# Designing a minibinder for a bacterial enoyl-CoA hydratase/isomerase

A phenylalanine sits on a loop of this bacterial enoyl-CoA hydratase/isomerase, offering its aromatic ring to a binder. The site around it is mostly loops too, with a methionine, a tryptophan and several charged side chains.

The target sequence: MSFETIILDKKDGIATITFNRPKVFNAYSEQMSQELKAAVADVGSDTSLRVLVLKGSGENFLAGADINMLNSWSKISAEQGWEKVKEILDHHFSPTSLEKIPLPVIAAVDGMAWGMGSEIALGCDFRICTTRASFAQPEINLGIITGGGASQRLPRIVGKAKAMEMILTGKPINAADACKWGLVNEVVEPEGLDAAVARLAKAIMGKSPLMVKWAKDCVNLVLDHDLLSGIDKELTQFAKTFATQDSKEGTAAFLEKRKANFTGA

The starting design, an 82-residue minibinder: SDPLEKLRRVAENFVENPELSLYVAQNAAESLIFRNPGNPEFVARARRVIELLIRTAEARAAGDEEGARRTERELLAEARRS

Every structure here is predicted, and every verdict on binding comes from scoring those models rather than from measurement.

At the start, the binder's Val10, Leu20, Val24 and Ala28 gather around that ring, the target's Phe25. The binder's second helix also runs past the target's Met112 and Trp114. Both chains have a Val24, so watch whose is meant. Each step alters the current lead, the best design so far, and is judged against it.

1. What does Glu19Leu do in the loop between the binder's first two helices? It ranks worse, and the starting design remains the current lead. The glutamate forms a salt bridge with the target's Arg21 and rests against the target's Val24, whereas leucine only grazes them. The likely cost is giving up a charge pair without gaining any firm hydrophobic packing.

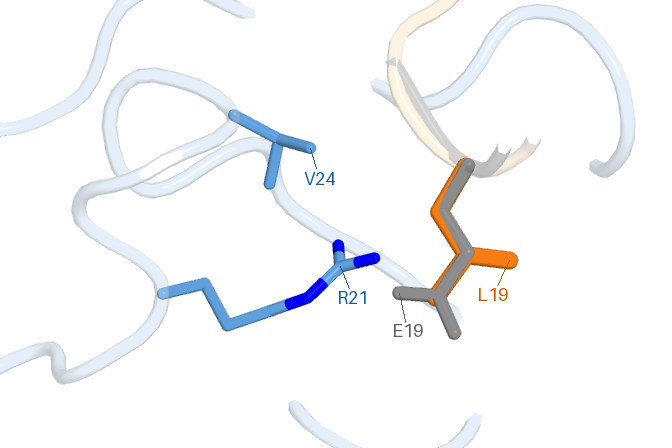
Glu19Leu beside the target's Arg21 and Val24, with the old side chain in gray, the new one in orange and target residues in blue. These views use one predicted model apiece and draw its polar contacts as dashes; some don't hold up in repeat predictions, and the text doesn't count them.

2. How does Phe34Leu fare in the binder's second helix? It is predicted to be neutral and is not kept. Phenylalanine lies across the target's Ser134, Pro172, Ile173 and Asn174, while leucine reaches only Pro172 and Asn174. A smaller hydrophobic side chain seems to be enough for this patch.

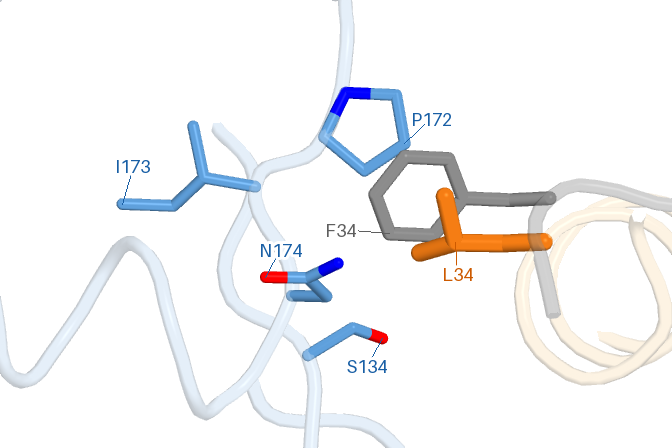
Phe34Leu with the target's Ser134, Pro172, Ile173 and Asn174.

3. What comes of reversing a charge in the first helix with Arg9Glu? The substitution is predicted to boost binding and joins the current lead. Neither side chain has a lasting contact with the target, so direct contacts do not explain the gain. The binder's Lys6 no longer sits close to the target's Arg132, however, which may ease repulsion between positive charges.

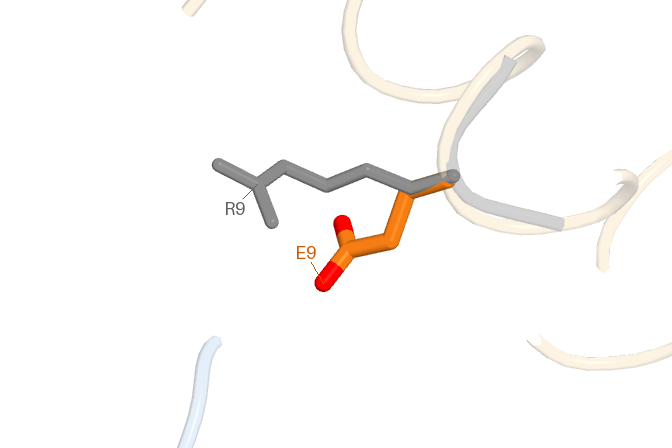
Arg9Glu on the binder, with no target residue near enough to draw.

4. And if the second helix gains a hydroxyl through Phe34Tyr? The design is inferior by the score, so phenylalanine stays. Tyrosine keeps the same packing partners and adds hydrogen bonds to the backbone of the target's Pro172 and Asn174. The contacts alone do not account for the loss, though those bonds may fail to repay the cost of taking a hydroxyl out of water.

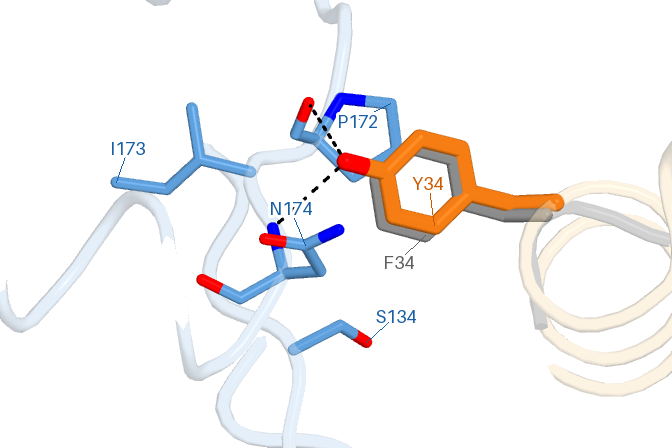
Phe34Tyr alongside Ser134, Pro172, Ile173 and Asn174 of the target.

5. What happens when Arg35Lys exchanges one positive side chain for another in the second helix? It is predicted to be deleterious and is dropped. The binder's arginine lies against the target's Arg132 despite their like charges, while lysine only brushes that residue and the target's Gly111. Flat arginine head groups can stack, so lysine may keep the charge while losing the packing that offsets it.

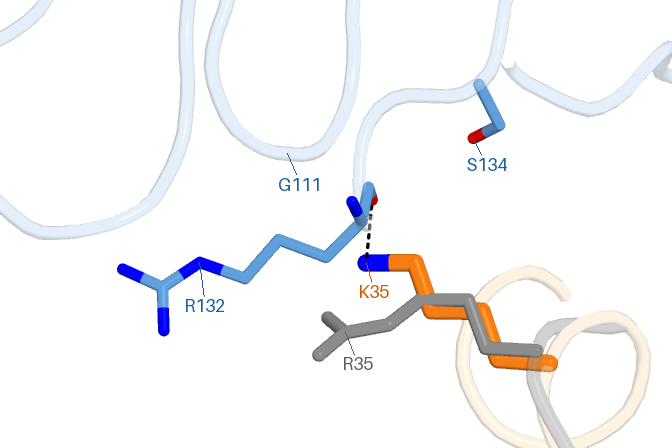
Arg35Lys near the target's Gly111, Arg132 and Ser134.

6. How do Asn27Ala and Ala28Leu perform together in the middle of the second helix? They rank far worse, and neither is kept. In the current lead, Asn27 hydrogen-bonds to the backbone of the target's Ala63 and leans on its Trp114, while Ala28 fits against the target's Phe25 and Met112. The altered binder cannot be placed reliably. A lost hydrogen bond, crowding by leucine or both could be responsible.

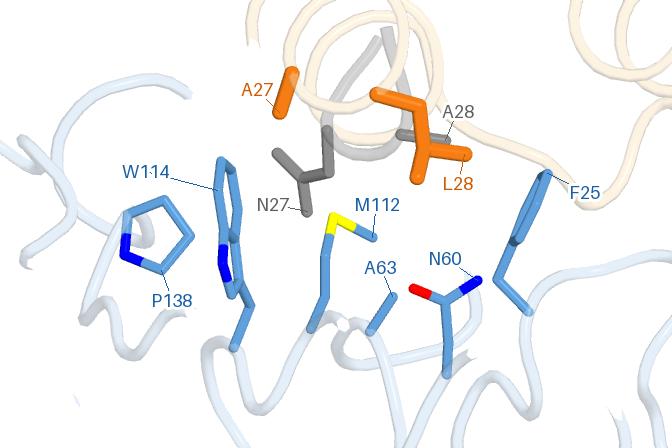
Asn27Ala and Ala28Leu among the target's Phe25, Ala63, Met112 and Trp114.

7. What about Ala28Tyr on its own? This substitution is predicted to diminish binding, so alanine remains. Tyrosine still meets the target's Phe25 and Met112 and also reaches its Asn60. Elsewhere, packing is lost between binder Asn13 and target Lys23, and between binder Val24 and target Ala27. The bulky ring may be nudging the binder out of its seat.

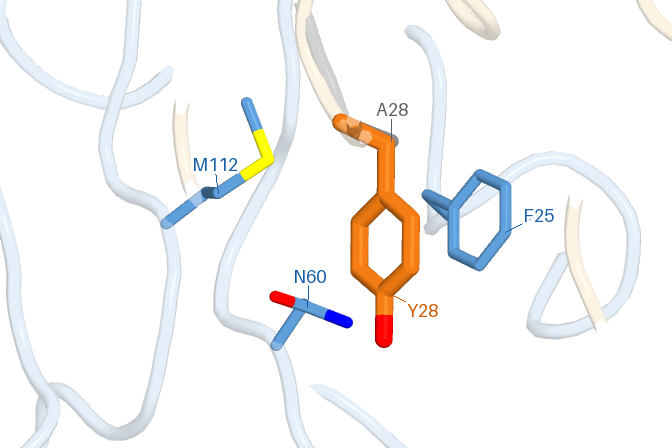
Ala28Tyr with the target's Phe25, Asn60 and Met112.

8. What is the effect of Leu20Ala in the binder's loop? It is predicted to destabilize the complex and is set aside. Leucine covers the target's Val24 and Phe25, whereas alanine scarcely reaches the valine. New contacts appear, from binder Ser21 to the backbone of target Ile67 and from binder Val24 to target Ala63 and Gly64, but they apparently do not replace the lost hydrophobic cover.

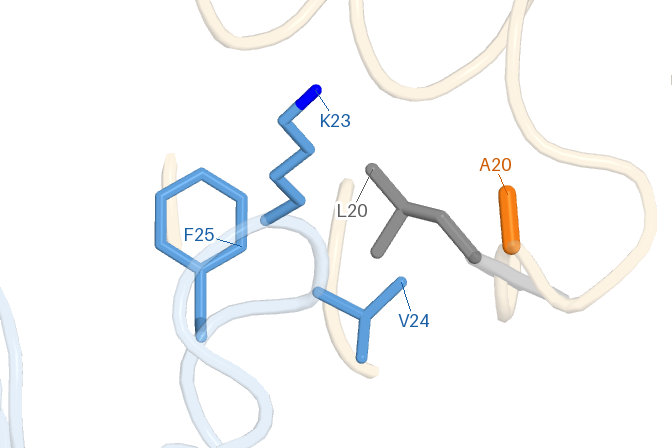
Leu20Ala next to the target's Lys23, Val24 and Phe25.

9. How does the same position respond to Leu20Val? The design ranks far worse, and leucine stays. Where leucine sits against the target's Val24 and Phe25, the valine variant yields no trustworthy arrangement to inspect. Size alone cannot explain this, since the smaller alanine costs less. Valine branches right beside the backbone, which might disturb the loop as well as shortening its reach.

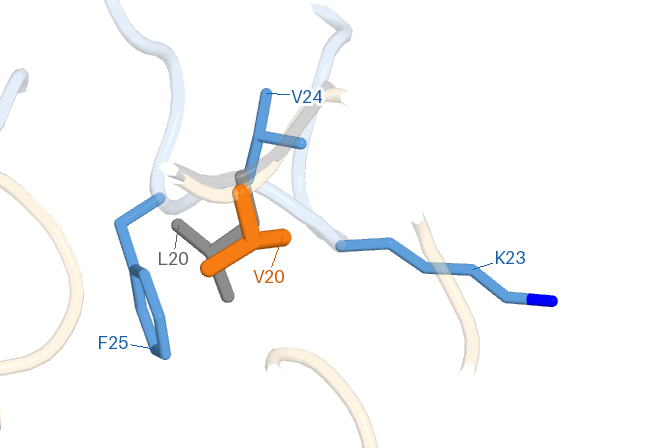
Leu20Val shown with Lys23, Val24 and Phe25 of the target.

10. What does Val24Thr do in the binder's second helix? It is inferior by the score and is not adopted. The valine touches the target's Phe25 and Ala27, and threonine keeps only Phe25. Binder Asn27 also loses its hydrogen bond to target Ala63, and binder Glu30 comes away from target Trp114. Valine and threonine have similar shapes, so the polar hydroxyl is the likely problem in this nonpolar spot.

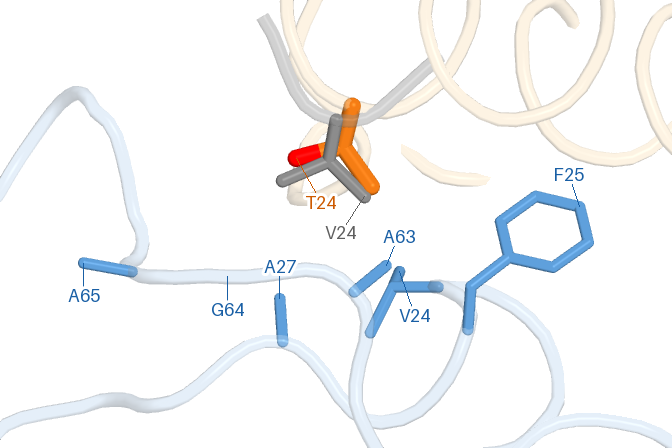
The binder's Val24Thr amid the target's Val24, Phe25, Ala27 and Ala63.

11. What follows from pairing Leu20Asn in the loop with Ser31Val in the second helix? The pair is predicted to be strongly deleterious, leaving the current lead unchanged. Beforehand, Leu20 contacts the target's Val24 and Phe25, and Ser31 nestles against the target's Met112 and Trp114. Afterward, the binder's placement is too uncertain to read. Losing leucine is a plausible cause given steps 8 and 9, but the effect of Ser31Val cannot be separated out.

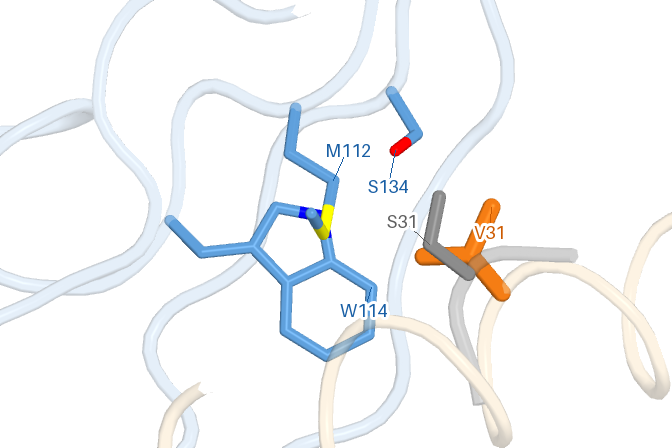
Ser31Val beside the target's Met112, Trp114 and Ser134.

12. How does the loop take Glu19Asp together with Leu20Phe? The combination is predicted to diminish binding sharply and is discarded. The shorter aspartate loses the salt bridge to the target's Arg21. Phenylalanine keeps leucine's partners, the target's Val24 and Phe25, but the binder's Val24 loses touch with Phe25. The larger ring may disrupt the cluster there, although either substitution could contribute.

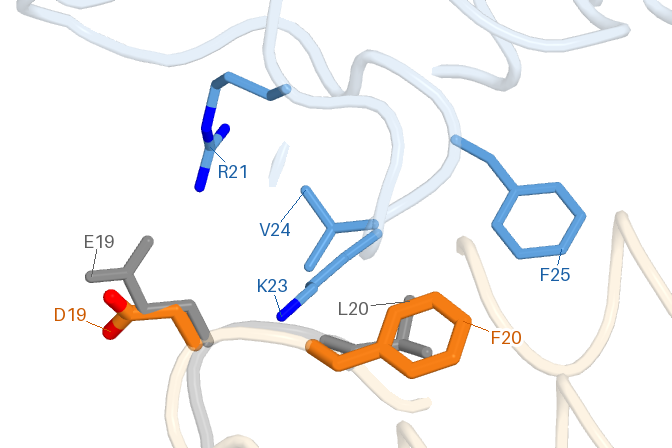
Glu19Asp and Leu20Phe with the target's Arg21, Lys23, Val24 and Phe25.

13. What about Asn17Val, earlier in the same loop? It is predicted to stabilize the complex and is carried forward alongside Arg9Glu. Asparagine only skims the target's Lys23 and Val24, while valine settles against Lys23, probably using the nonpolar stretch of that side chain. The salt bridge from binder Glu19 to target Arg21 disappears, which suggests that this pairing is dispensable, at least in this setting.

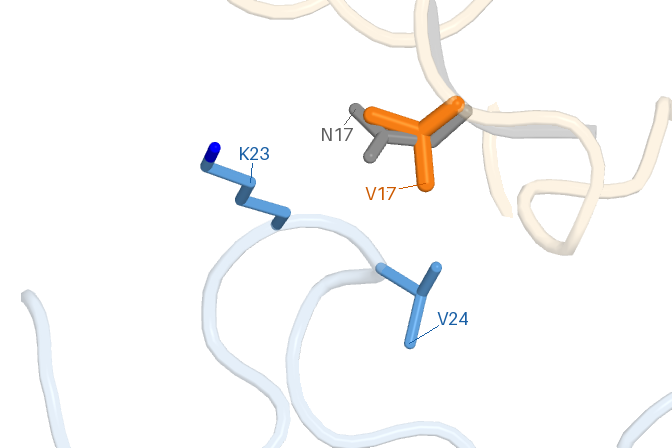
Asn17Val near the target's Lys23 and Val24.

14. Where does Leu4His, in the first helix, leave the design? It ranks about the same, and the current lead keeps its leucine. Neither residue makes a consistent contact with the target, so the result fits a position that plays little part in the interface.

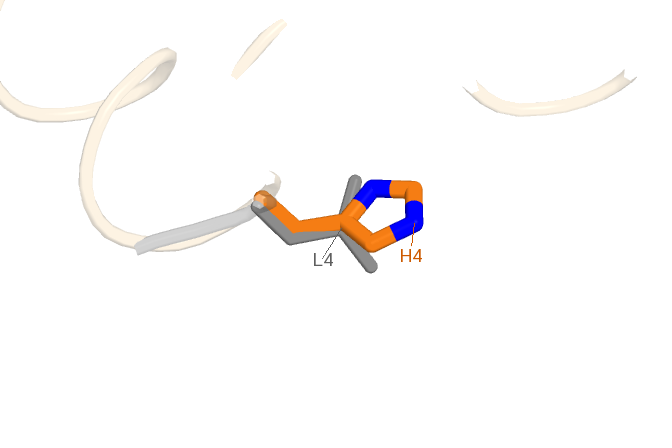
Leu4His on the binder, with no target residue within drawing distance.

15. What do Asp2Glu in the first helix and Tyr23Ser in the second do together? The result is superior by the score, and both enter the current lead. By this point the tyrosine rests only on the target's Leu142, while serine touches both Leu142 and Ile67. Asp2 has no regular partner, and its replacement lies near the like-charged Glu59 of the target. A closer fit at position 23 looks the likelier benefit, but neither substitution is tested alone.

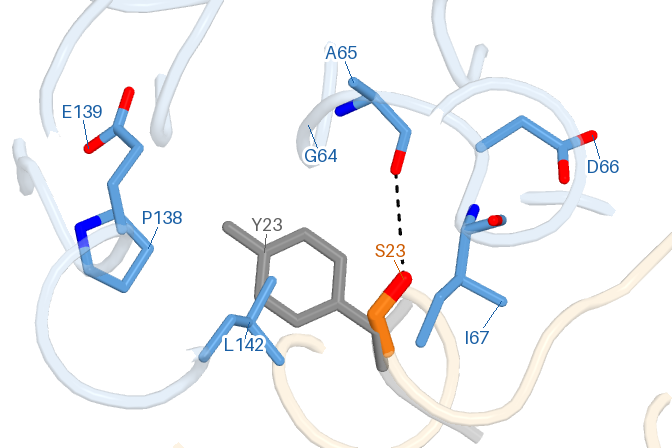
Tyr23Ser with target residues including Ile67, Pro138 and Leu142.

16. How does the binder's second helix respond to Val24Phe? The substitution is predicted to destabilize the complex severely, so valine stays. Valine fits against the target's Phe25 and Ala27, but with phenylalanine no dependable bound arrangement emerges. The ring is probably too large for the space. Together with step 10, this suggests a position that needs to be both compact and nonpolar.

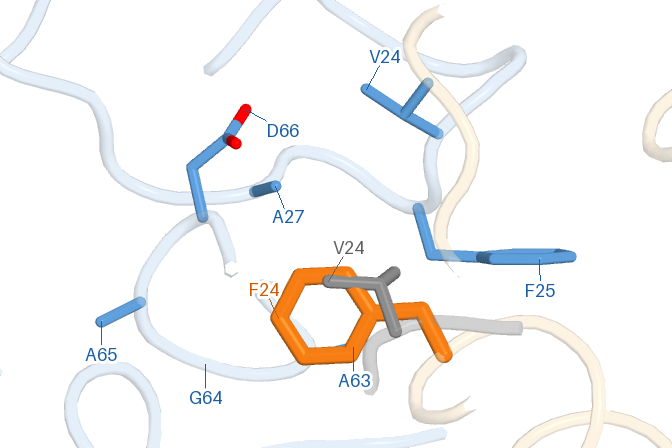
The binder's Val24Phe among target residues including Val24, Phe25, Ala27 and Ala63.

The best design overall is the one from step 15, which carries Asp2Glu, Arg9Glu, Asn17Val and Tyr23Ser. It ranks far better than the starting design, and its interface is predicted with confidence.

Its sequence: SEPLEKLREVAENFVEVPELSLSVAQNAAESLIFRNPGNPEFVARARRVIELLIRTAEARAAGDEEGARRTERELLAEARRS

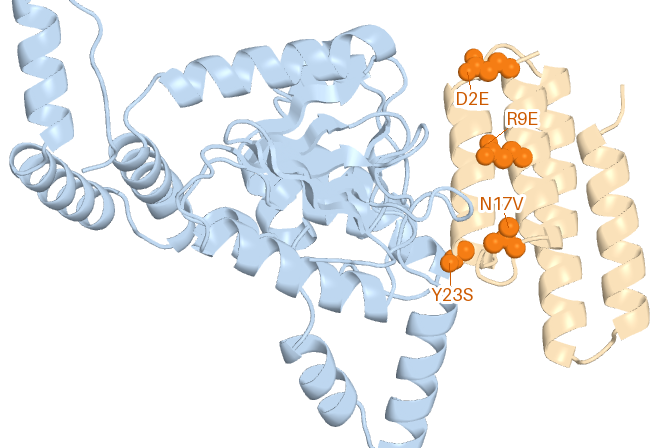
The whole final complex, with the target in pale blue, the binder in pale orange and the side chains that differ from the start as orange spheres.

So what does this target want from a binder? The predictions favor a closely fitted nonpolar cluster around its Phe25, made by the binder's Val10, Leu20, Val24 and Ala28. Shape appears to matter as much as hydrophobicity, with leucine preferred at 20, valine at 24 and a small residue at 28. Every design that alters one of those three ranks worse.

Along the second helix, the best model keeps Asn27 bonded to the backbone of the target's Ala63, with Glu30 and Ser31 against the target's Trp114, though none of these is tested alone. Binder position 34 favors a hydrophobic side chain, either phenylalanine or leucine, and position 35 favors arginine over lysine beside the target's Arg132.

The predicted gains lie outside the central cluster: a valine at binder position 17 against the target's Lys23, a glutamate at 9, and a serine at 23 together with a glutamate at 2. The predictions argue against shortening the binder's Leu20, adding bulk at 24 or 28, and placing a hydroxyl at 24 or 34, even where the model shows new contacts in return.